Notebook: computational redesign of a small helical binder

Target: polymerase beta nucleotidyltransferase domain-containing protein, from Parcubacteria group (the sequence may be one domain of it).

Target sequence: MFAEEMKLKIAEIAEKHGLDLVVLFGSSARGTHRAGSDIDIAVFSKHLADISLVAEEIASAIGRNDVEVADLSHASSYLMRAVAEDGIVLFESQNDFFEEWKIYARNVWFDTARLRARQKHALKSWARNYETKNA

Starting binder, the first baseline: QFSEKEMAILLIEEISELIEEYISDPEEKEELLDKVSDLARKANKADDEAAQKKYLDKLVAIYLKLERANQ

Co-folded model of the target and the binder:
């Protein structure tokens, strides 16, 4: 998917902004990307100050204007799981950083299972009530 | 316990899970995921509650259809 030159530019952006990970995910990473769909990029840093600037610089490096950037430091367990399952590393600050991050993401997923079960139950009731009120 | 904003976020996440779990045809799966992503983006960018409600109505309908079909 990404040429070596593009990965070098992404590494420069990551080093400039103190990113530990830049990961392609979603349909582009699965090889099912459709015309008109955004390119999904996830980034991780302990202290990301300006995700909008990072997104702009990554879009420029790729030569696209349809890049969406997600911050893994504030991601839901669902987003973390999706990135862990399908993600392709574009940059990592240390060898095996993504592999260690995936272990963490899986632990978050397991640790939140009871909360997600409660959320699913609440959502079902909420959605049916919403339908009734707006029928 | 959960606010309307929290429910809207959960709605989008759970729709995606249901699609991944229950839609087996790869082309149908990606088409529906793209539709849901587009609706979610429009709801997030909507300027007023009436506009947000339009997109939320569609997302709730998708959720209930998937939820009911897979009980």
């Amino acid at each position: 998917m990404f040429a070596e030159e593009m990965k070098l530019k992404i590494a420069e952006i990551a080093e400039k902004h103190g990113l530990d990970l830049v990961v392609l995910f979603g349909s582009s990473a699965r090889g099912t990307h459709r015309a008109g769909s955004d390119i999904d990029i996830a980034v991780f840093s302990k202290h990301l100050a300006d995700i909008s600037l990072v997104a702009e610089e990554i879009a420029s490096a790729i030569g696209r204007n349809d890049v969406e950037v997600a911050d893994l430091s504030h991601a839901s367990s669902y987003l973390m799981r999706a990135v862990a399952e399908d993600g392709i590393v574009l940059f990592e600050s240390q060898n095996d950083f993504f592999e260690e991050w995936k272990i963490y993401a899986r632990n978050v997923w397991f640790d939140t299972a009871r909360l997600r079960a409660r959320q699913k139950h609440a959502l079902k009731s909420w959605a049916r009530n919403y339908e009734t009120k707006n029928a | 316990q959960f606010s309307e904003k929290e429910m809207a976020i959960l709605l989008i996440e759970e729709i995606s899970e249901l699609i991944e779990e229950y839609i087996s045809d790869p082309e149908e799966k990606e088409e529906l995921l793209d539709k849901v992503s587009d609706l979610a983006r429009k709801a997030n960018k909507a300027d007023d509650e009436a506009a947000q409600k339009k997109y939320l109505d569609k997302l709730v309908a998708i959720y209930l259809k998937l939820e009911r079909a897979n009980q």

Everything below, structures and outcomes alike, is computed by a structure prediction model; none of it has been tested at the bench.

Step 1. The mutation is M7→I, in the binder's first helix. Predicted affinity for the M7→I variant goes down, and by a large margin, so the baseline is unchanged. In the baseline, M7 lies against the target's A122, L123 and W126. I7 keeps L123 and W126 but loses A122, and nearby E4 gives up its hydrogen bond and its packing on W126. Isoleucine is still greasy but shorter than methionine, so reduced reach is a plausible cause.

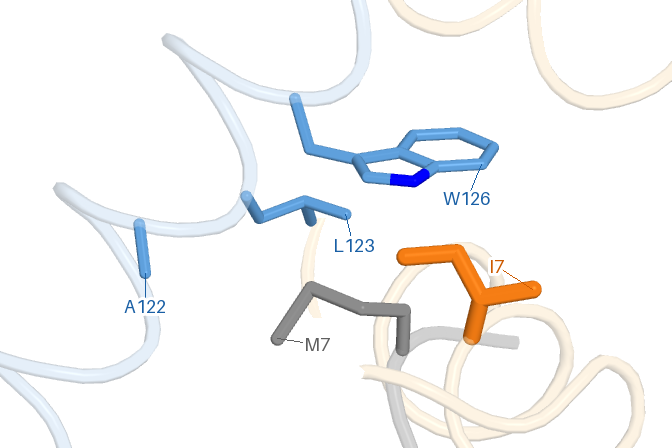
M7→I with the target's A122, L123 and W126; the old side chain is gray, the new one orange and the target's residues blue. Each close-up shows one of several predicted models, with close polar atoms joined by dashes; the text counts only contacts that most of the models share.

Step 2. The mutation is L33→R, in the second helix. It is L33→R whose consequences for binding are reported here: binding is predicted to improve, plainly, and R33 joins the baseline. L33 makes only marginal contact with the target's R30, whereas R33 packs against it. Two positive charges now sit close together, which should cost something; perhaps the longer side chain's added contact outweighs that, but the contacts alone do not settle it.

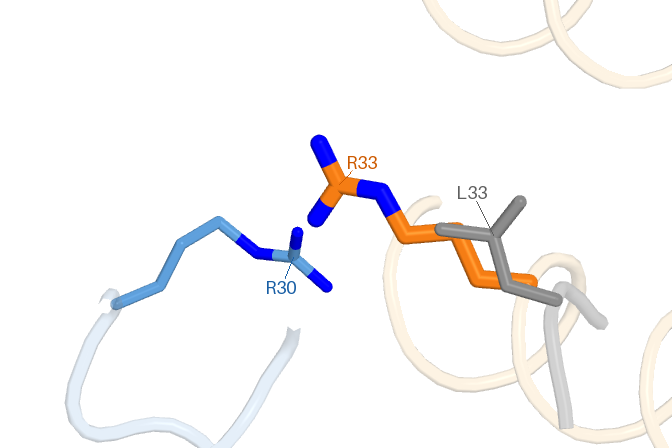
L33→R beside the target's R30.

Step 3. The mutation is E31→M, also in the second helix. When introduced into this binder, E31→M has no clear predicted effect on binding to the target, and E31 stays in the baseline. E31 only grazes the target's R34, and M31 makes no lasting contact at all. Elsewhere, the binder's E14 gains a salt bridge with K120. With so little contact to lose at position 31, a flat result is unsurprising.

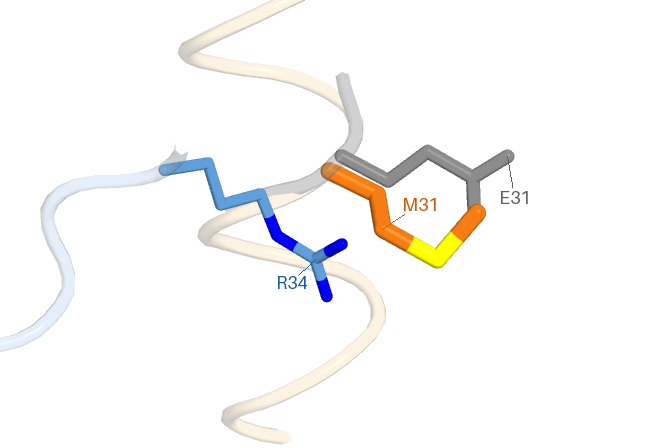
E31→M near the target's R34.

Step 4. The mutation is L11→E, in the first helix. Here's what L11→E does to this binder: it lowers predicted affinity severely, and the baseline keeps L11. That leucine packs on the target's L123, a greasy partner. With E11 the model no longer places the binder with confidence, so there are no new contacts to read. A likely reason is that a negative charge is a poor replacement for an oily side chain against leucine.

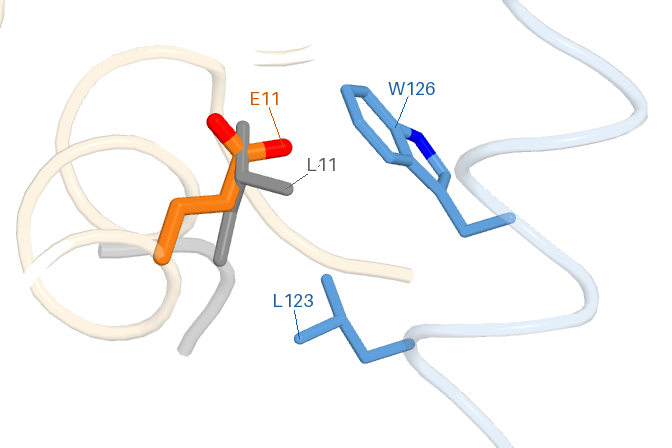
L11→E with the target's L123 and W126.

Step 5. Four mutations arrive together: E13→L and E17→K in the first helix, L56→H and L64→M in the third. Predicted affinity for the combined variant goes down, by a large margin, and the baseline stands. Before the change, E13 hydrogen-bonds to the target's S76 and packs on Y78, E17 forms a salt bridge with R81, L56 packs on W126 and Y130, and L64 packs on A127 and E131. Afterward the model gives no trustworthy placement. E17→K puts a positive charge where R81 had a negative partner, a probable handicap, but the four effects cannot be separated.

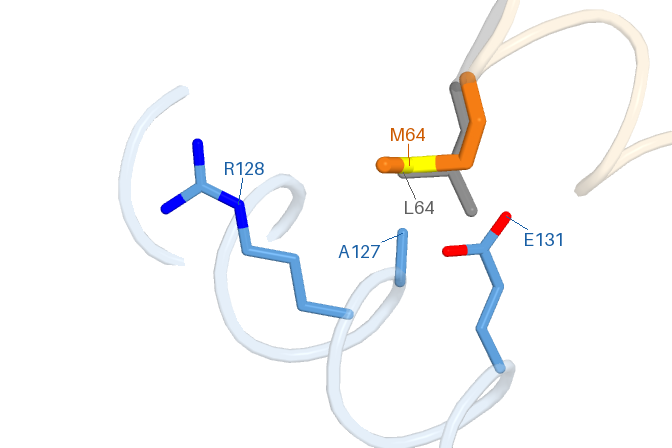
L64→M with the target's A127, R128 and E131.

Step 6. Another group of four: E4→V, E14→M and E17→Q in the first helix, L56→M in the third. It is this set whose consequences for binding are reported here: binding is predicted to worsen greatly, and none of the four is kept. In the baseline E4 merely brushes the target's W126, E14 packs on K120 and L123, E17 pairs with R81, and L56 packs on W126 and Y130. The variant has no reliable pose. Three negative charges disappear from a helix that faces K120 and R81, which may matter, though no single mutation can be blamed.

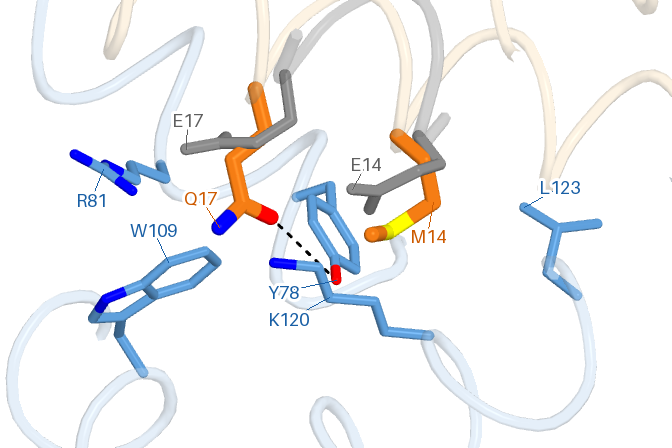
E14→M and E17→Q with the target's Y78, R81, W109, K120 and L123.

Step 7. The mutation is E30→A, at the start of the second helix. When introduced into this binder, E30→A is predicted to impair binding to the target, plainly though not drastically, so E30 remains. E30 forms a salt bridge with the target's R30, and it hydrogen-bonds to and packs on T32. A30 has only slight contact with T32 and R34. Alanine carries no charge and is small, so the loss of the partner for R30 probably explains the drop.

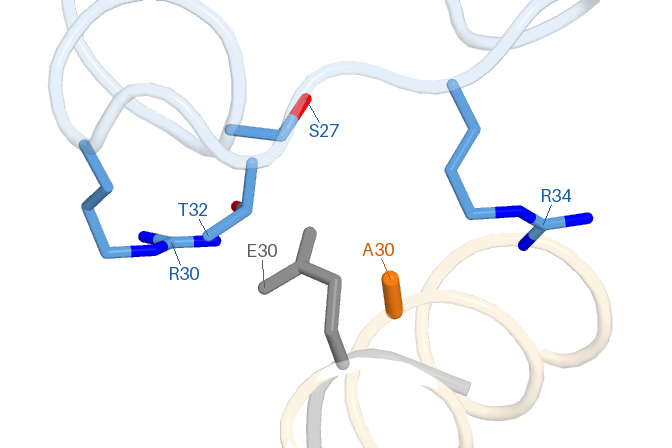
E30→A with the target's S27, R30, T32 and R34.

Step 8. The mutation is E14→K, in the first helix. Here's what E14→K does to this binder: it lowers predicted affinity, a plain loss, and the baseline keeps E14. K14 still packs on the target's K120 and L123, just as E14 does, so the contact area is not the obvious problem. The charge is: lysine now faces lysine. The binder's neighboring E17 also loses its salt bridge with R81. Repulsion from K120 is the likely cause.

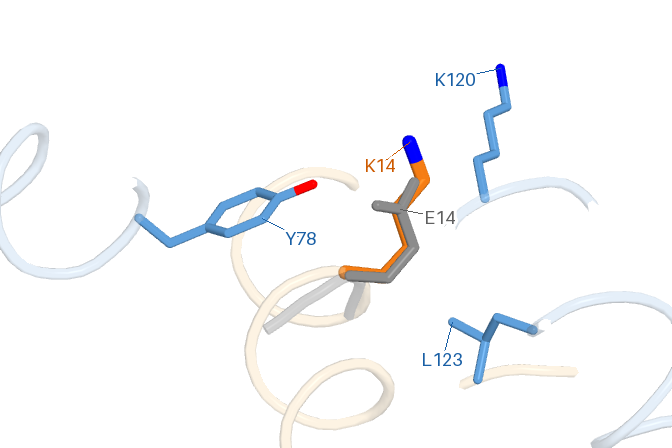
E14→K with the target's Y78, K120 and L123.

Step 9. The mutation is E30→P, at the position altered in step 7. Predicted affinity for the E30→P variant goes down, again plainly, and E30 stays. P30 packs on the target's R34, but the salt bridge with R30 and the contacts with T32 are gone. Two gains appear elsewhere: E17 packs on Y78, and the binder's R41 pairs with E68. They do not make up the difference. Like alanine, proline has no charge to offer R30, which fits both results.

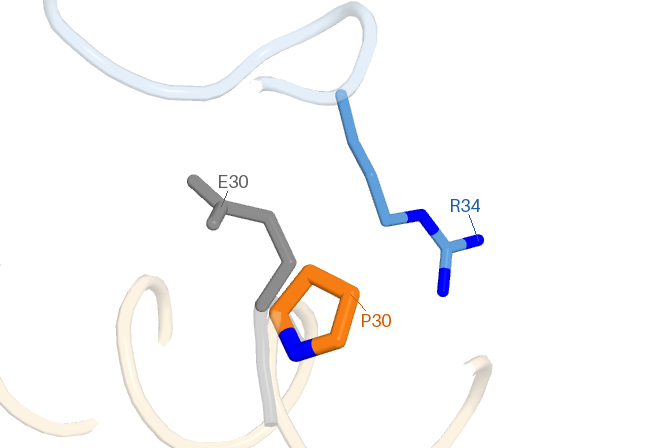
E30→P near the target's R34, with the old binder laid onto the new pose.

Step 10. Four mutations together: L11→I and E13→K in the first helix, L56→K and L64→Y in the third. It is this combination whose consequences for binding are reported here: binding is predicted to worsen greatly, and the baseline is untouched. It replaces L11 on the target's L123, E13 at S76 and Y78, L56 on W126 and Y130, and L64 on A127 and E131. The model finds no dependable placement. Putting a charged lysine in place of L56, beside two aromatic residues, may hurt, but the set does not show which change matters most.

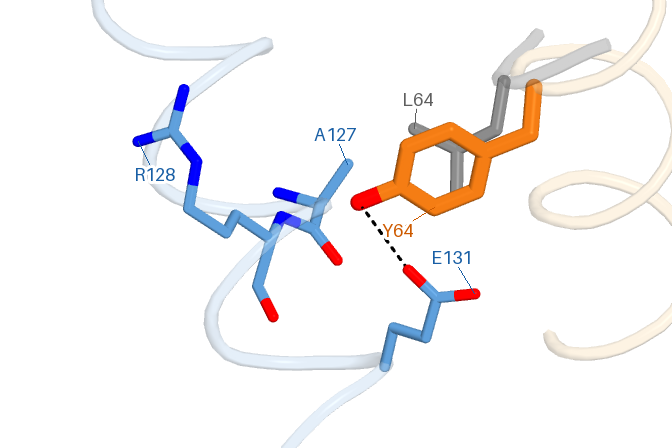
L64→Y with the target's A127, R128 and E131.

Step 11. The mutation is M7→Y, returning to the position from step 1. When introduced into this binder, M7→Y has no clear predicted effect on binding to the target, and M7 is retained. Y7 packs on A122, L123 and W126, the same three target residues that M7 touches. L10 also gains contact with L123, and E14 gains a salt bridge with K120. Tyrosine is large enough to cover the full patch, which isoleucine did not, and this may be why the two substitutions differ.

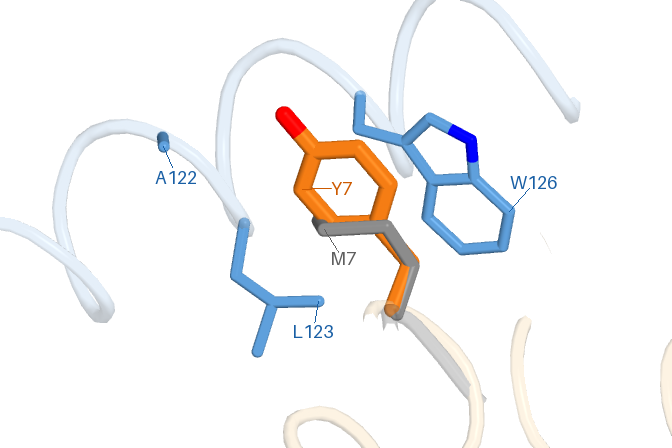
M7→Y with the target's A122, L123 and W126.

Step 12. The mutation is F2→K, in the loop before the first helix. Here's what F2→K does to this binder: it keeps predicted affinity about unchanged, and F2 stays in the baseline. F2 packs on the target's Q119 and A122, while K2 holds no steady contact. Around it the contacts shuffle: M7 loses L123, L10 trades Q119 for L123, and E14 pairs with K120. The gains may offset the losses, suggesting that this end of the binder contributes little.

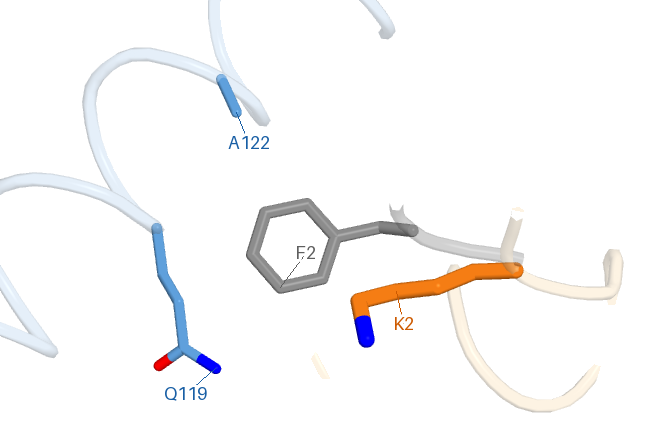
F2→K with the target's Q119 and A122.

Step 13. The mutation is R33→Y, testing the residue adopted in step 2. Predicted affinity for the R33→Y variant goes down, plainly, so R33 is kept. R33 packs on the target's R30; Y33 scarcely meets it, although E17 gains packing on Y78. Leucine and tyrosine both make weak contact with R30 and both rank below arginine, so the long side chain's reach is a reasonable explanation, despite the matching charges.

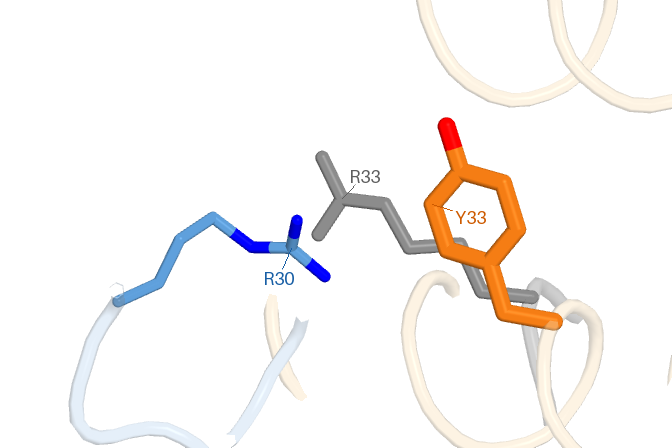
R33→Y beside the target's R30.

Step 14. Four mutations together: E30→A and R41→W in the second helix, R68→Y in the third, and Q71→F in the loop at the binder's end. It is this group whose consequences for binding are reported here: binding is predicted to worsen greatly, and the baseline holds. The set removes E30's contacts with R30 and T32, R41's salt bridge with D38, and R68's with E131; Q71 had only slight contact with K124 and R128. No confident placement results. E30→A alone gave a smaller drop in step 7, so the other changes probably add to the harm, in proportions unknown.

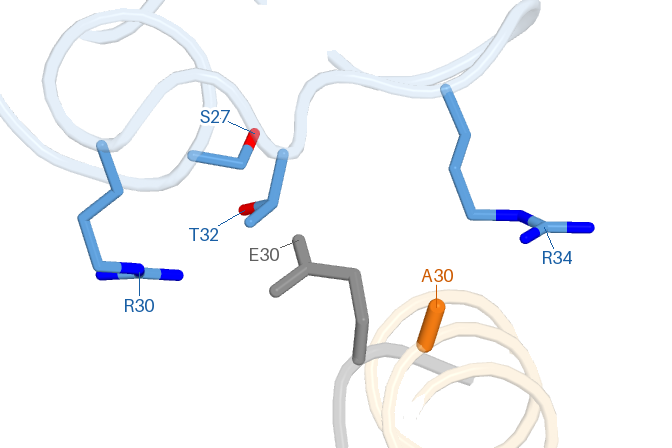
E30→A with the target's S27, R30, T32 and R34.

Step 15. The mutation is E20→K, near the end of the first helix. When introduced into this binder, E20→K is predicted to improve binding to the target, plainly, and K20 enters the baseline. E20 has no steady contact with the target. K20 forms a salt bridge with E85, though it also sits near the positive R81. Nearby, L10 gains packing on Y78 and L123, and E14 gains a hydrogen bond to Y78. The new opposite-charge pair with E85 is the simplest explanation.

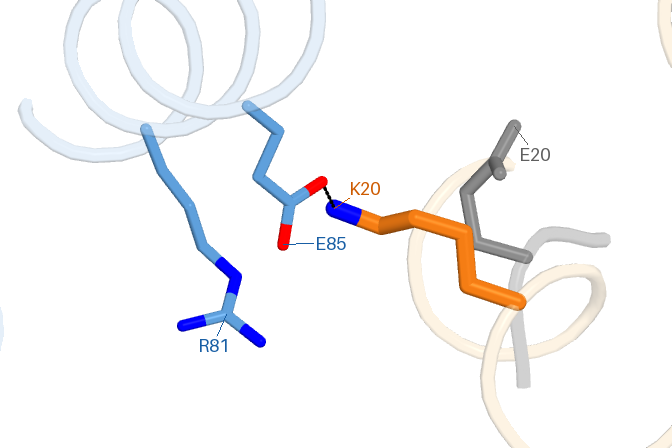
E20→K with the target's R81 and E85.

Step 16. Four mutations together: R41→K and K45→R in the second helix, D57→T and Y63→F in the third. Here's what the set does to this binder: it raises predicted affinity, plainly, and all four join the baseline. K41 forms a salt bridge with the target's D38, which R41 only grazed in the previous baseline. R45 lightly touches D38 and E68. T57 gives up D57's hydrogen bond and packing on Y130, while F63 keeps Y63's contacts with L123, K124 and A127. E14 also pairs with K120. The gain belongs to the set; the better-formed pair with D38 may contribute, but nothing isolates it.

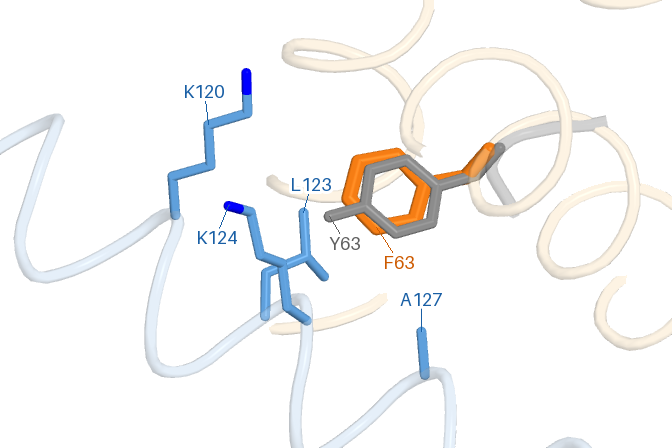
Y63→F with the target's K120, L123, K124 and A127.

Step 17. The mutation is E13→F, in the first helix. Predicted affinity for the E13→F variant goes down, by a large margin, and E13 stays. F13 still packs on the target's Y78, but the hydrogen bond to S76 is lost. Since an aromatic ring against tyrosine does not rescue the variant, the missing polar contact is the likeliest reason.

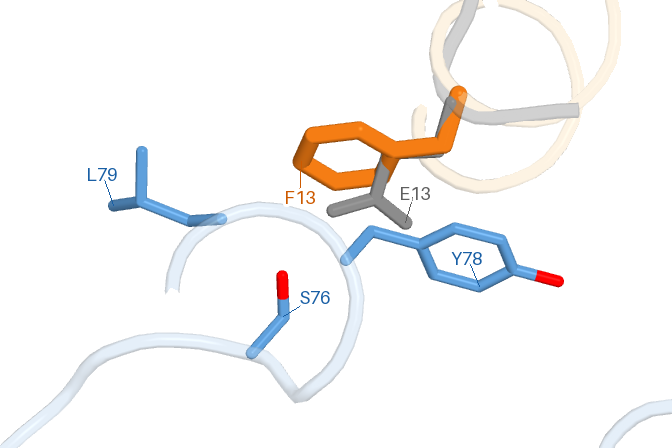
E13→F with the target's S76, Y78 and L79.

Step 18. The mutation is F63→E, in the third helix. It is F63→E whose consequences for binding are reported here: binding is predicted to worsen greatly, and F63 remains. F63 packs on the target's L123, K124 and A127; E63 just grazes A127. The damage spreads to the first helix, where L10 loses Y78 and L123 and E14 loses its hydrogen bond to Y78. A charged side chain is probably a poor substitute for an aromatic ring on this largely greasy patch.

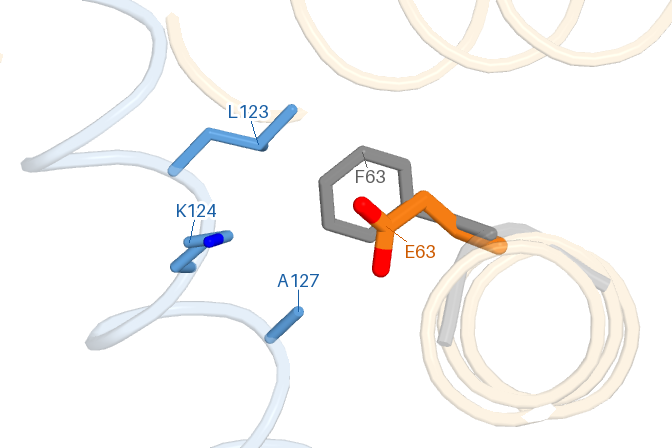
F63→E with the target's L123, K124 and A127.

Step 19. The mutation is N44→R, in the second helix. When introduced into this binder, N44→R has no clear predicted effect on binding to the target, and N44 is retained. N44 makes no steady contact, while R44 forms a salt bridge with the target's E68. The charges match well, yet the prediction does not move, and the contacts do not explain why.

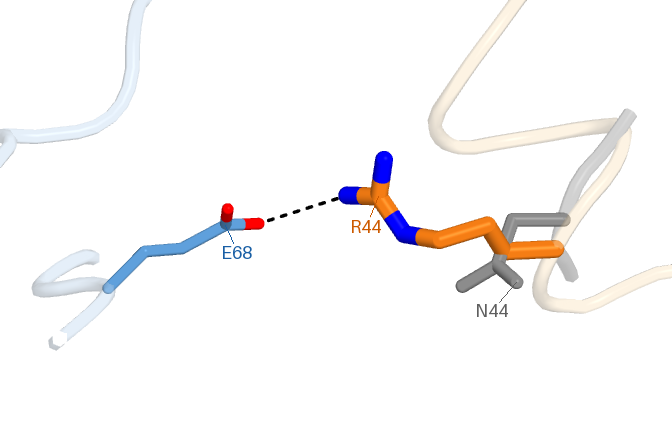
N44→R near the target's E68.

The best design overall is therefore the baseline from step 16, carrying L33→R, E20→K, R41→K, K45→R, D57→T and Y63→F. It is predicted to be far better than the starting binder, with a confidently modelled interface.

Final binder: QFSEKEMAILLIEEISELIKEYISDPEEKEELRDKVSDLAKKANRADDEAAQKKYLTKLVAIFLKLERANQ

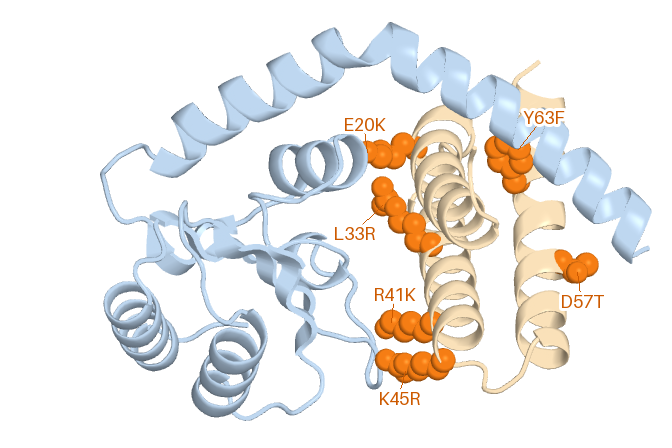
The whole final complex, target pale blue and binder pale orange, with the side chains that differ from the start shown as orange spheres.

What this target wants from a binder, as far as the predictions favor anything, is a greasy center with charges matched around it. The center is the target's L123, W126, A127 and Y130, met by the binder's M7, L10, L11, L56, V60, F63 and L64. Position 7 wants a side chain long or large enough to span A122, L123 and W126: methionine and tyrosine serve about equally, isoleucine does not. Positions 11 and 63 should avoid glutamate. Leucine at 56 and 64 looks sensible, but those positions changed only within groups, so their tolerance remains unknown.

Around the center, the target's positive residues favor negative partners. Glutamate suits position 14, facing K120, and position 30, facing R30; lysine at 14, and alanine or proline at 30, are predicted to weaken binding. E17 pairs with R81, though it was replaced only in groups. E13 is valuable for its hydrogen bond to S76, and packing on Y78 alone does not replace it. Where the target is negative, the preference flips: K20 suits E85, and K41 probably suits D38, with the doubt that it came as part of a set.

Two cautions remain. Arginine at 33 outranks leucine and tyrosine despite sitting beside R30, so charge matching is a guide and not a law. And a new contact is not always a gain: R44 reaches E68 without any predicted benefit, while positions 2 and 31 can lose their contacts at little predicted cost. Effort is better spent on protecting the greasy center and the established charge pairs than on adding contacts at the edge.